# Fitting a nanobody to a bacterial transcriptional regulator

The target, a transcriptional regulator from Pseudomonadota, poses a problem of mixed chemistry. Its helices and loops place glutamates and lysines beside hydrophobic and neutral polar side chains, so a binder must cover greasy surface without leaving buried polar groups unpaired. All structures and changes in binding described here come from computation, not experiment.

Target sequence: MGIIKKETNVTPTFSEKPTPEEVKAARINAGLTQVQAAARFGYSLRNWQAKEDAGSNGRSLSIGEYELLLLMGNSHPTLVATHRVVTKLTNK

Starting nanobody: EVQLVESGGGVVQPGGSLRLSCAASGSISGIIFMAWYRQAPGKQRELVALITPKGKTESADSVKGRFTISRVNAKDTVYLQMNSLRPEDTALYYCYMYRIVGLRKRKYWGQGTLVTVSS

Computed backbone of the complex, before any changes:
């Protein structure tokens, strides 16, 4: 894209952190195991499991992390994400 | 507005099977997931099984391999197939829907359907 557009999405999509149930649903919808989600987001498995535990107040994903998880599952309410095409250098 | 109506509860012997149904009426847009919860006397309500719009599912460890959640895409009906029932599965089972409409979070609970597993 050659045009720089300053219309950024500075308004939060969500006004609060996700609940443990929302995190669990978003992970499952993205096709990730808890181990895979923990690794992708830089958490230990135990810390990830706490984010899906209803008794773990204050341990949830940040809003930005939740948005990324929704994008990975193609379930974000206003945004989509695609993988950048990576051209491998191969000789014939 | 969404209304959830559960059915299929009853009394069954250990080892038996039941199929719970949850019919959703009203608006069906913006669903994040549907689920079954249960609450036994004196216990907290707990998640039993969850299904996402893509049809991905997960069940609680205590029922994994025995209970299967499913959905009919042409109708907003969610099922819970319960096999190999045990006395500890006795509970009031609730259908649950979580949706986002215009960035507003909406949570819906059914009235519950009682499952009793007794010898």

Numbering is sequential along each chain rather than by an antibody scheme. Every variant is built on, and compared with, the best design so far, called the parent. All mutations are in the binder.

## K105→S

The K105→S variant shows essentially unchanged predicted binding. In CDR3, K105 forms salt bridges with target E16 and E22, whereas serine makes no lasting contact. These bridges seem dispensable here, perhaps because water competes for the charges. The parent stays.

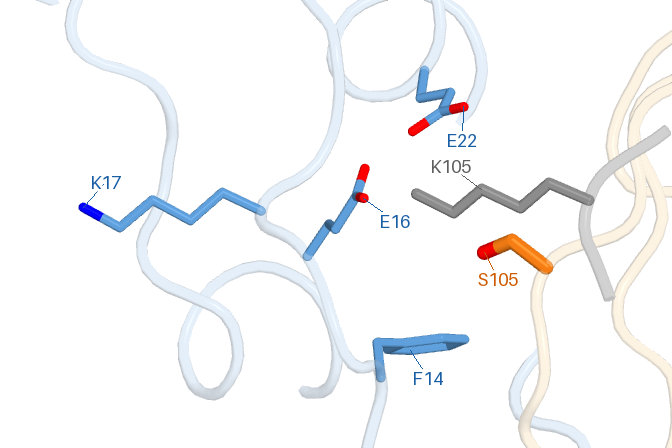
K105→S near target E16 and E22, with the old side chain gray, the new one orange and target residues blue. The close-ups each come from a single predicted structure, whose polar contacts are dashed; only those that persist from model to model count as bonds in the text.

## L50→F + K54→Q

The complex with L50→F + K54→Q is predicted to be about as tight as the parent's. In CDR2, the larger F50 extends packing from target A25 to I28. Q54 keeps lysine's contacts with target N29 and G73, adding a backbone hydrogen bond to N29. Binder E58, however, loses its bridge to target R27. Neither mutation is kept.

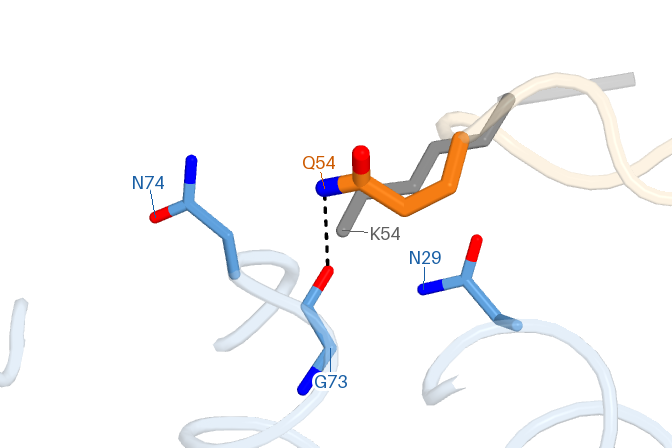
K54→Q beside target N29, G73 and N74.

## T57→I + Y98→R + K105→L

If T57→I + Y98→R + K105→L is introduced, predicted binding stays about the same. Position 57 only grazes target I28 either way. R98 replaces a hydrogen bond to target E22 with a salt bridge, while L105 trades its bridges for packing on target F14. Gains and losses may cancel, and the parent stands.

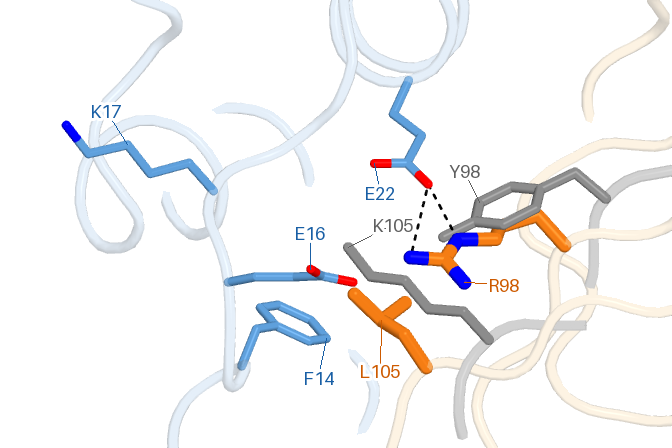
K105→L and Y98→R near target F14, E16 and E22.

## T52→K + I100→R

With T52→K + I100→R, predicted affinity falls sharply, and the pair is discarded. T52 sits against target I28 and hydrogen-bonds to N29, while I100 brushes target F14. The variant cannot be placed reliably, so its contacts are unknown. A long, charged side chain may simply not fit at 52, though either mutation could be responsible.

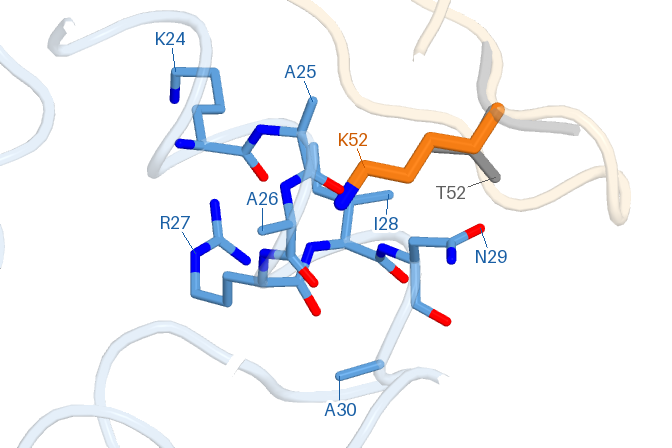
T52→K near target A25, I28 and N29, with the variant laid onto the earlier design's pose.

## E58→D + L103→R

The E58→D + L103→R variant shows improved predicted binding and becomes the parent. The shorter D58 keeps the salt bridge to target K24 but loses the one to R27. R103 rests on target T13, which leucine hardly reached. Binder F33, L50 and T52 also gain helix contacts, suggesting closer seating, but neither mutation can be credited alone.

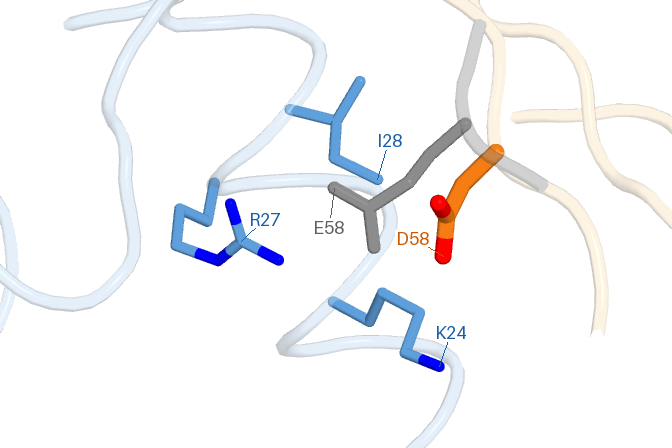
E58→D beside target K24, R27 and I28.

## I32→Q + K54→R + K107→R

The complex with I32→Q + K54→R + K107→R is predicted to be tighter, and all three carry forward. In CDR1, Q32 exchanges packing on target L70 for hydrogen bonds to S75, including its backbone. R54 adds a hydrogen bond to the backbone of target N29, and R107 bridges target E16 as well as E22. Amide and guanidinium groups offer several hydrogen-bonding directions, which plausibly suits these polar spots.

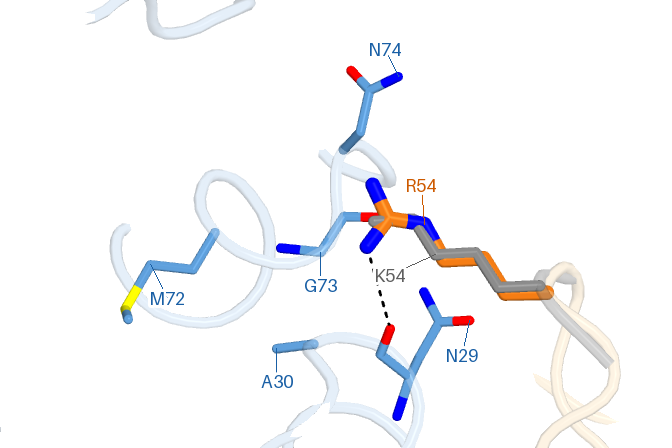
K54→R near target N29, G73 and N74.

## T52→S

If T52→S is introduced, predicted binding holds about level, so threonine stays. Serine preserves the hydrogen bond to target N29 but, lacking a methyl group, stops packing on A25 and I28. Binder P53 gains contact with N29, which may compensate.

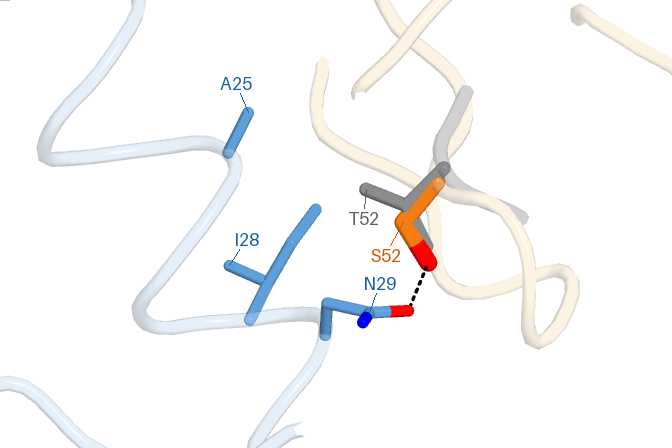
T52→S beside target A25, I28 and N29.

## Q32→I + K56→I

With Q32→I + K56→I, predicted affinity falls, and the parent remains. I32 returns to target L70, giving up the hydrogen bonds to S75. I56 retains lysine's packing on target I28 and adds N29. The missing hydrogen bonds are the likelier cause, although the mutations are not separated.

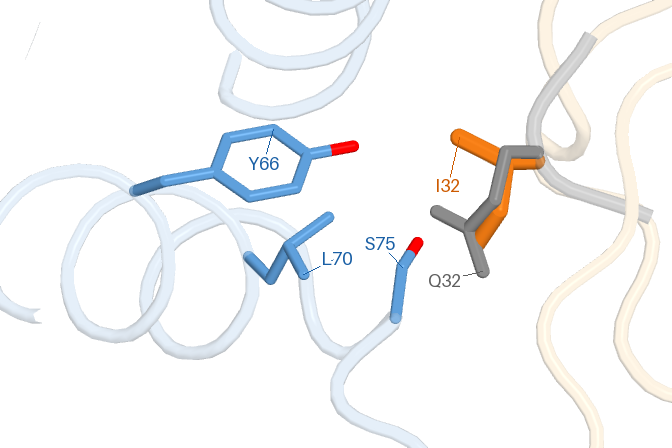
Q32→I near target Y66, L70 and S75.

## F33→M + R54→Y + R107→G

The F33→M + R54→Y + R107→G variant shows greatly reduced predicted binding and is dropped. F33 spans target E21, E22 and A25, but methionine reaches only A25. Glycine removes the bridges from 107 to target E16 and E22. Y54 finds new hydrogen bonds to target N74, apparently too little to offset losses around the acidic patch.

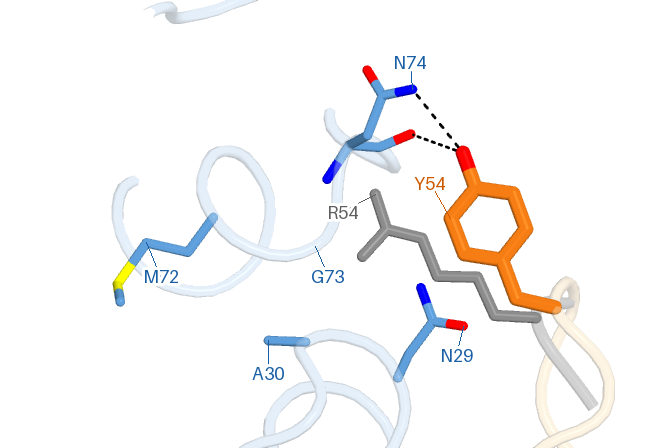
R54→Y near target N29, G73 and N74.

## Q32→M + F33→L

The complex with Q32→M + F33→L is predicted to be far weaker, leaving the parent in place. M32 packs on target L70 and S75 but loses glutamine's hydrogen bonds. L33, like methionine, touches only target A25. A flat ring probably covers this helix face better than an aliphatic chain.

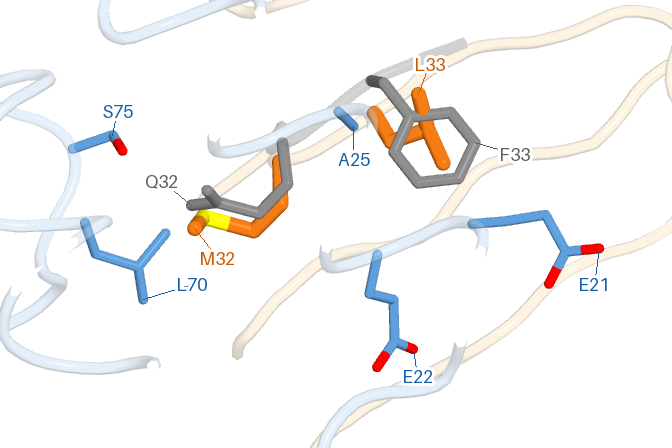
F33→L and Q32→M near target E21, E22, A25, L70 and S75.

## R103→Y

If R103→Y is introduced, predicted binding improves, making this variant the parent. Arginine contacts only target T13. Tyrosine nestles among target P12, T13, F14, E67, H76, P77 and T78, hydrogen-bonding to E67, H76 and T78. This lone mutation earns the credit, probably because its ring fills a pocket while its hydroxyl satisfies the polar lining.

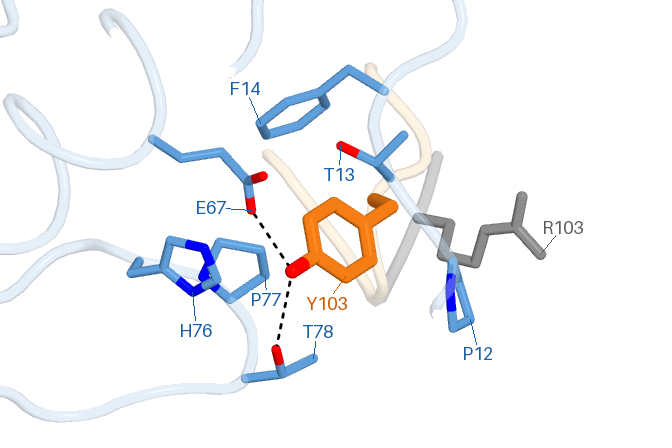
R103→Y among target P12, F14, E67, H76, P77 and T78.

## D58→F + Y98→L + K105→W

With D58→F + Y98→L + K105→W, predicted affinity drops steeply, and none is retained. F58 packs on target K24 and I28 without aspartate's salt bridge. L98 loses the hydrogen bond to target Y66. W105 lies against target F14 and Y66, abandoning polar links to E16 and E22. Binder Q32 also releases target S75. Extra hydrophobic contact seems a poor substitute for so much polar pairing.

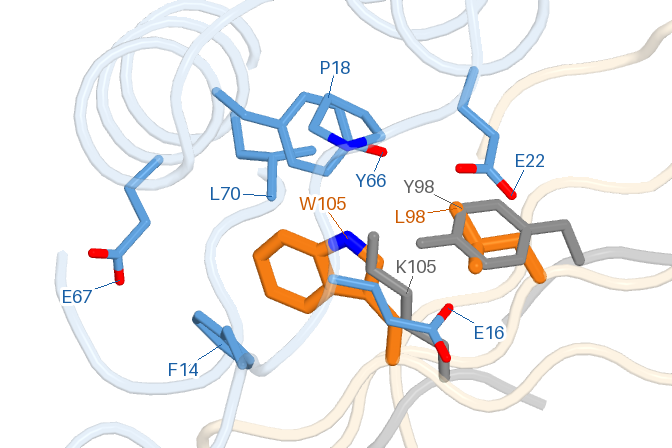
K105→W and Y98→L near target F14, E16, E22 and Y66.

## L50→P + R107→F

The L50→P + R107→F variant shows much weaker predicted binding and is set aside. L50 packs on target A25 and I28, whereas proline only skims I28 and may distort the binder's strand. F107 cannot replace arginine's bridges to target E16 and E22. Binder F33 also loses contact with target E21 and E22.

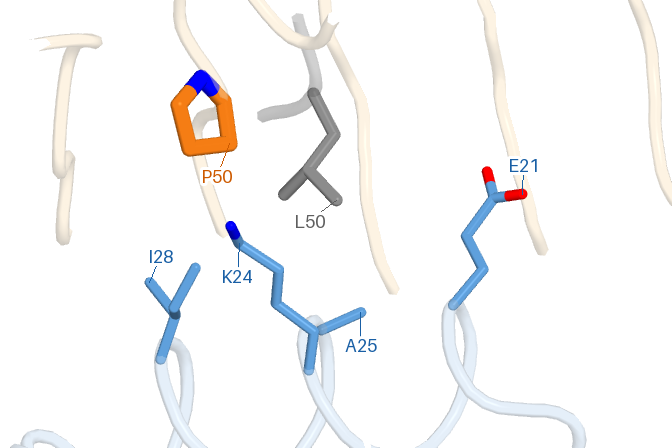
L50→P near target K24, A25 and I28.

## T52→V + P53→R + K56→L

The complex with T52→V + P53→R + K56→L is predicted to be tighter, and this variant takes over as parent. Valine, shaped like threonine, keeps the packing on target A25, I28 and N29 without the hydrogen bond. R53 reaches target S75, where proline merely brushed N29. L56 covers target I28 as lysine did, but uncharged. A better hydrophobic match around I28 may help, though the contributions are not separable.

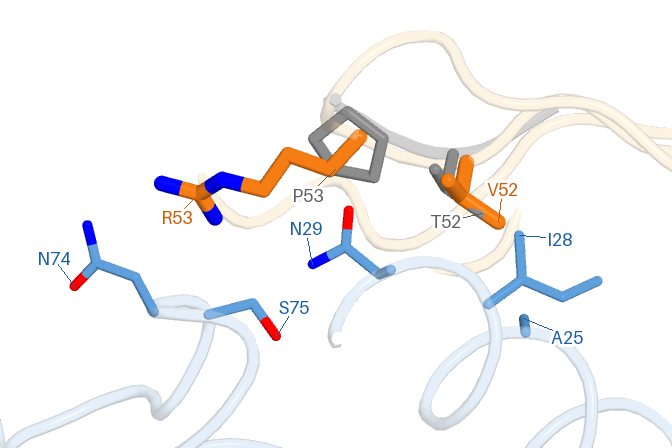
T52→V and P53→R near target A25, I28, N29 and S75.

## Y96→A

If Y96→A is introduced, predicted binding weakens, so tyrosine stays. Y96 scarcely meets target E22, and alanine makes no stable contact, which explains little. Binder F33, however, loses its packing on target E21 and E22, so Y96 may support that ring indirectly.

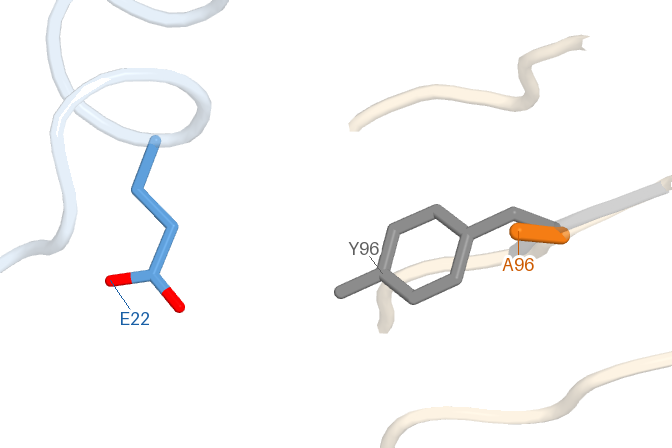
Y96→A near target E22.

## R54→I + D58→L

With R54→I + D58→L, predicted affinity falls sharply, the binder adopts a different pose, and the pair is rejected. I54 leaves target N29 for F14 and L70. L58 packs on target K24, A25 and I28 without a salt bridge. The original polar pairings may help fix the binder's orientation.

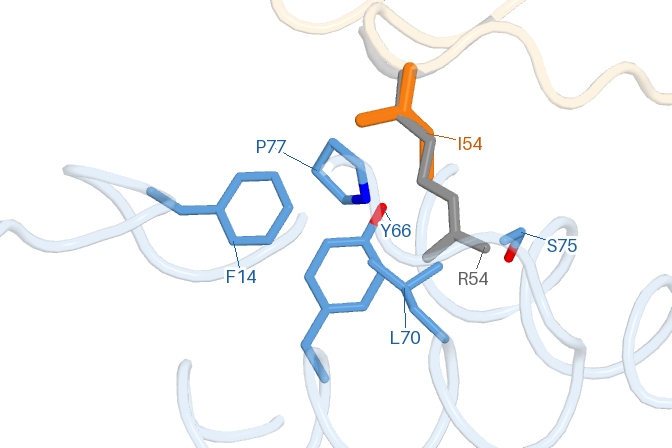
R54→I near target F14, L70 and S75, with the old binder laid onto the new pose.

## What the target wants

The best design is the variant that adds T52→V + P53→R + K56→L. Its interface is modelled with confidence, and its predicted binding is far stronger than the starting nanobody's.

Final sequence: EVQLVESGGGVVQPGGSLRLSCAASGSISGIQFMAWYRQAPGKQRELVALIVRRGLTDSADSVKGRFTISRVNAKDTVYLQMNSLRPEDTALYYCYMYRIVGYRKRRYWGQGTLVTVSS

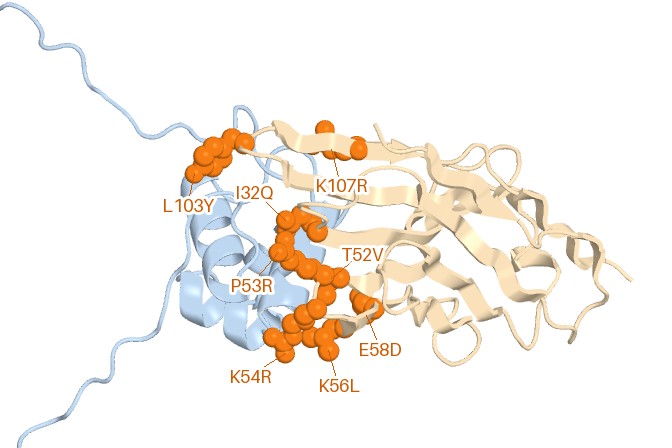
The final complex, with the target pale blue, the binder pale orange and side chains that differ from the start as orange spheres.

The predictions most clearly favor tyrosine at binder position 103, in the pocket bounded by target F14, E67 and H76. Along the helix carrying target A25 and I28, they favor an aromatic ring at 33, with Y96 apparently supporting it, a small side chain at 52, and hydrophobic residues at 50 and 56.

Around this packing, they favor matched polar groups: binder Q32 for target S75, R54 for N29, D58 for K24 and R107 for E22. Most of these preferences are inferred from combined mutations. Position 105 appears more forgiving, at least in the starting design.

The predictions argue against removing the rings at 33 or 96, and against stripping several polar pairings in exchange for hydrophobic contact. Proline at 50 and long, charged side chains at 52 or 100 are also suspect, though none is tested alone.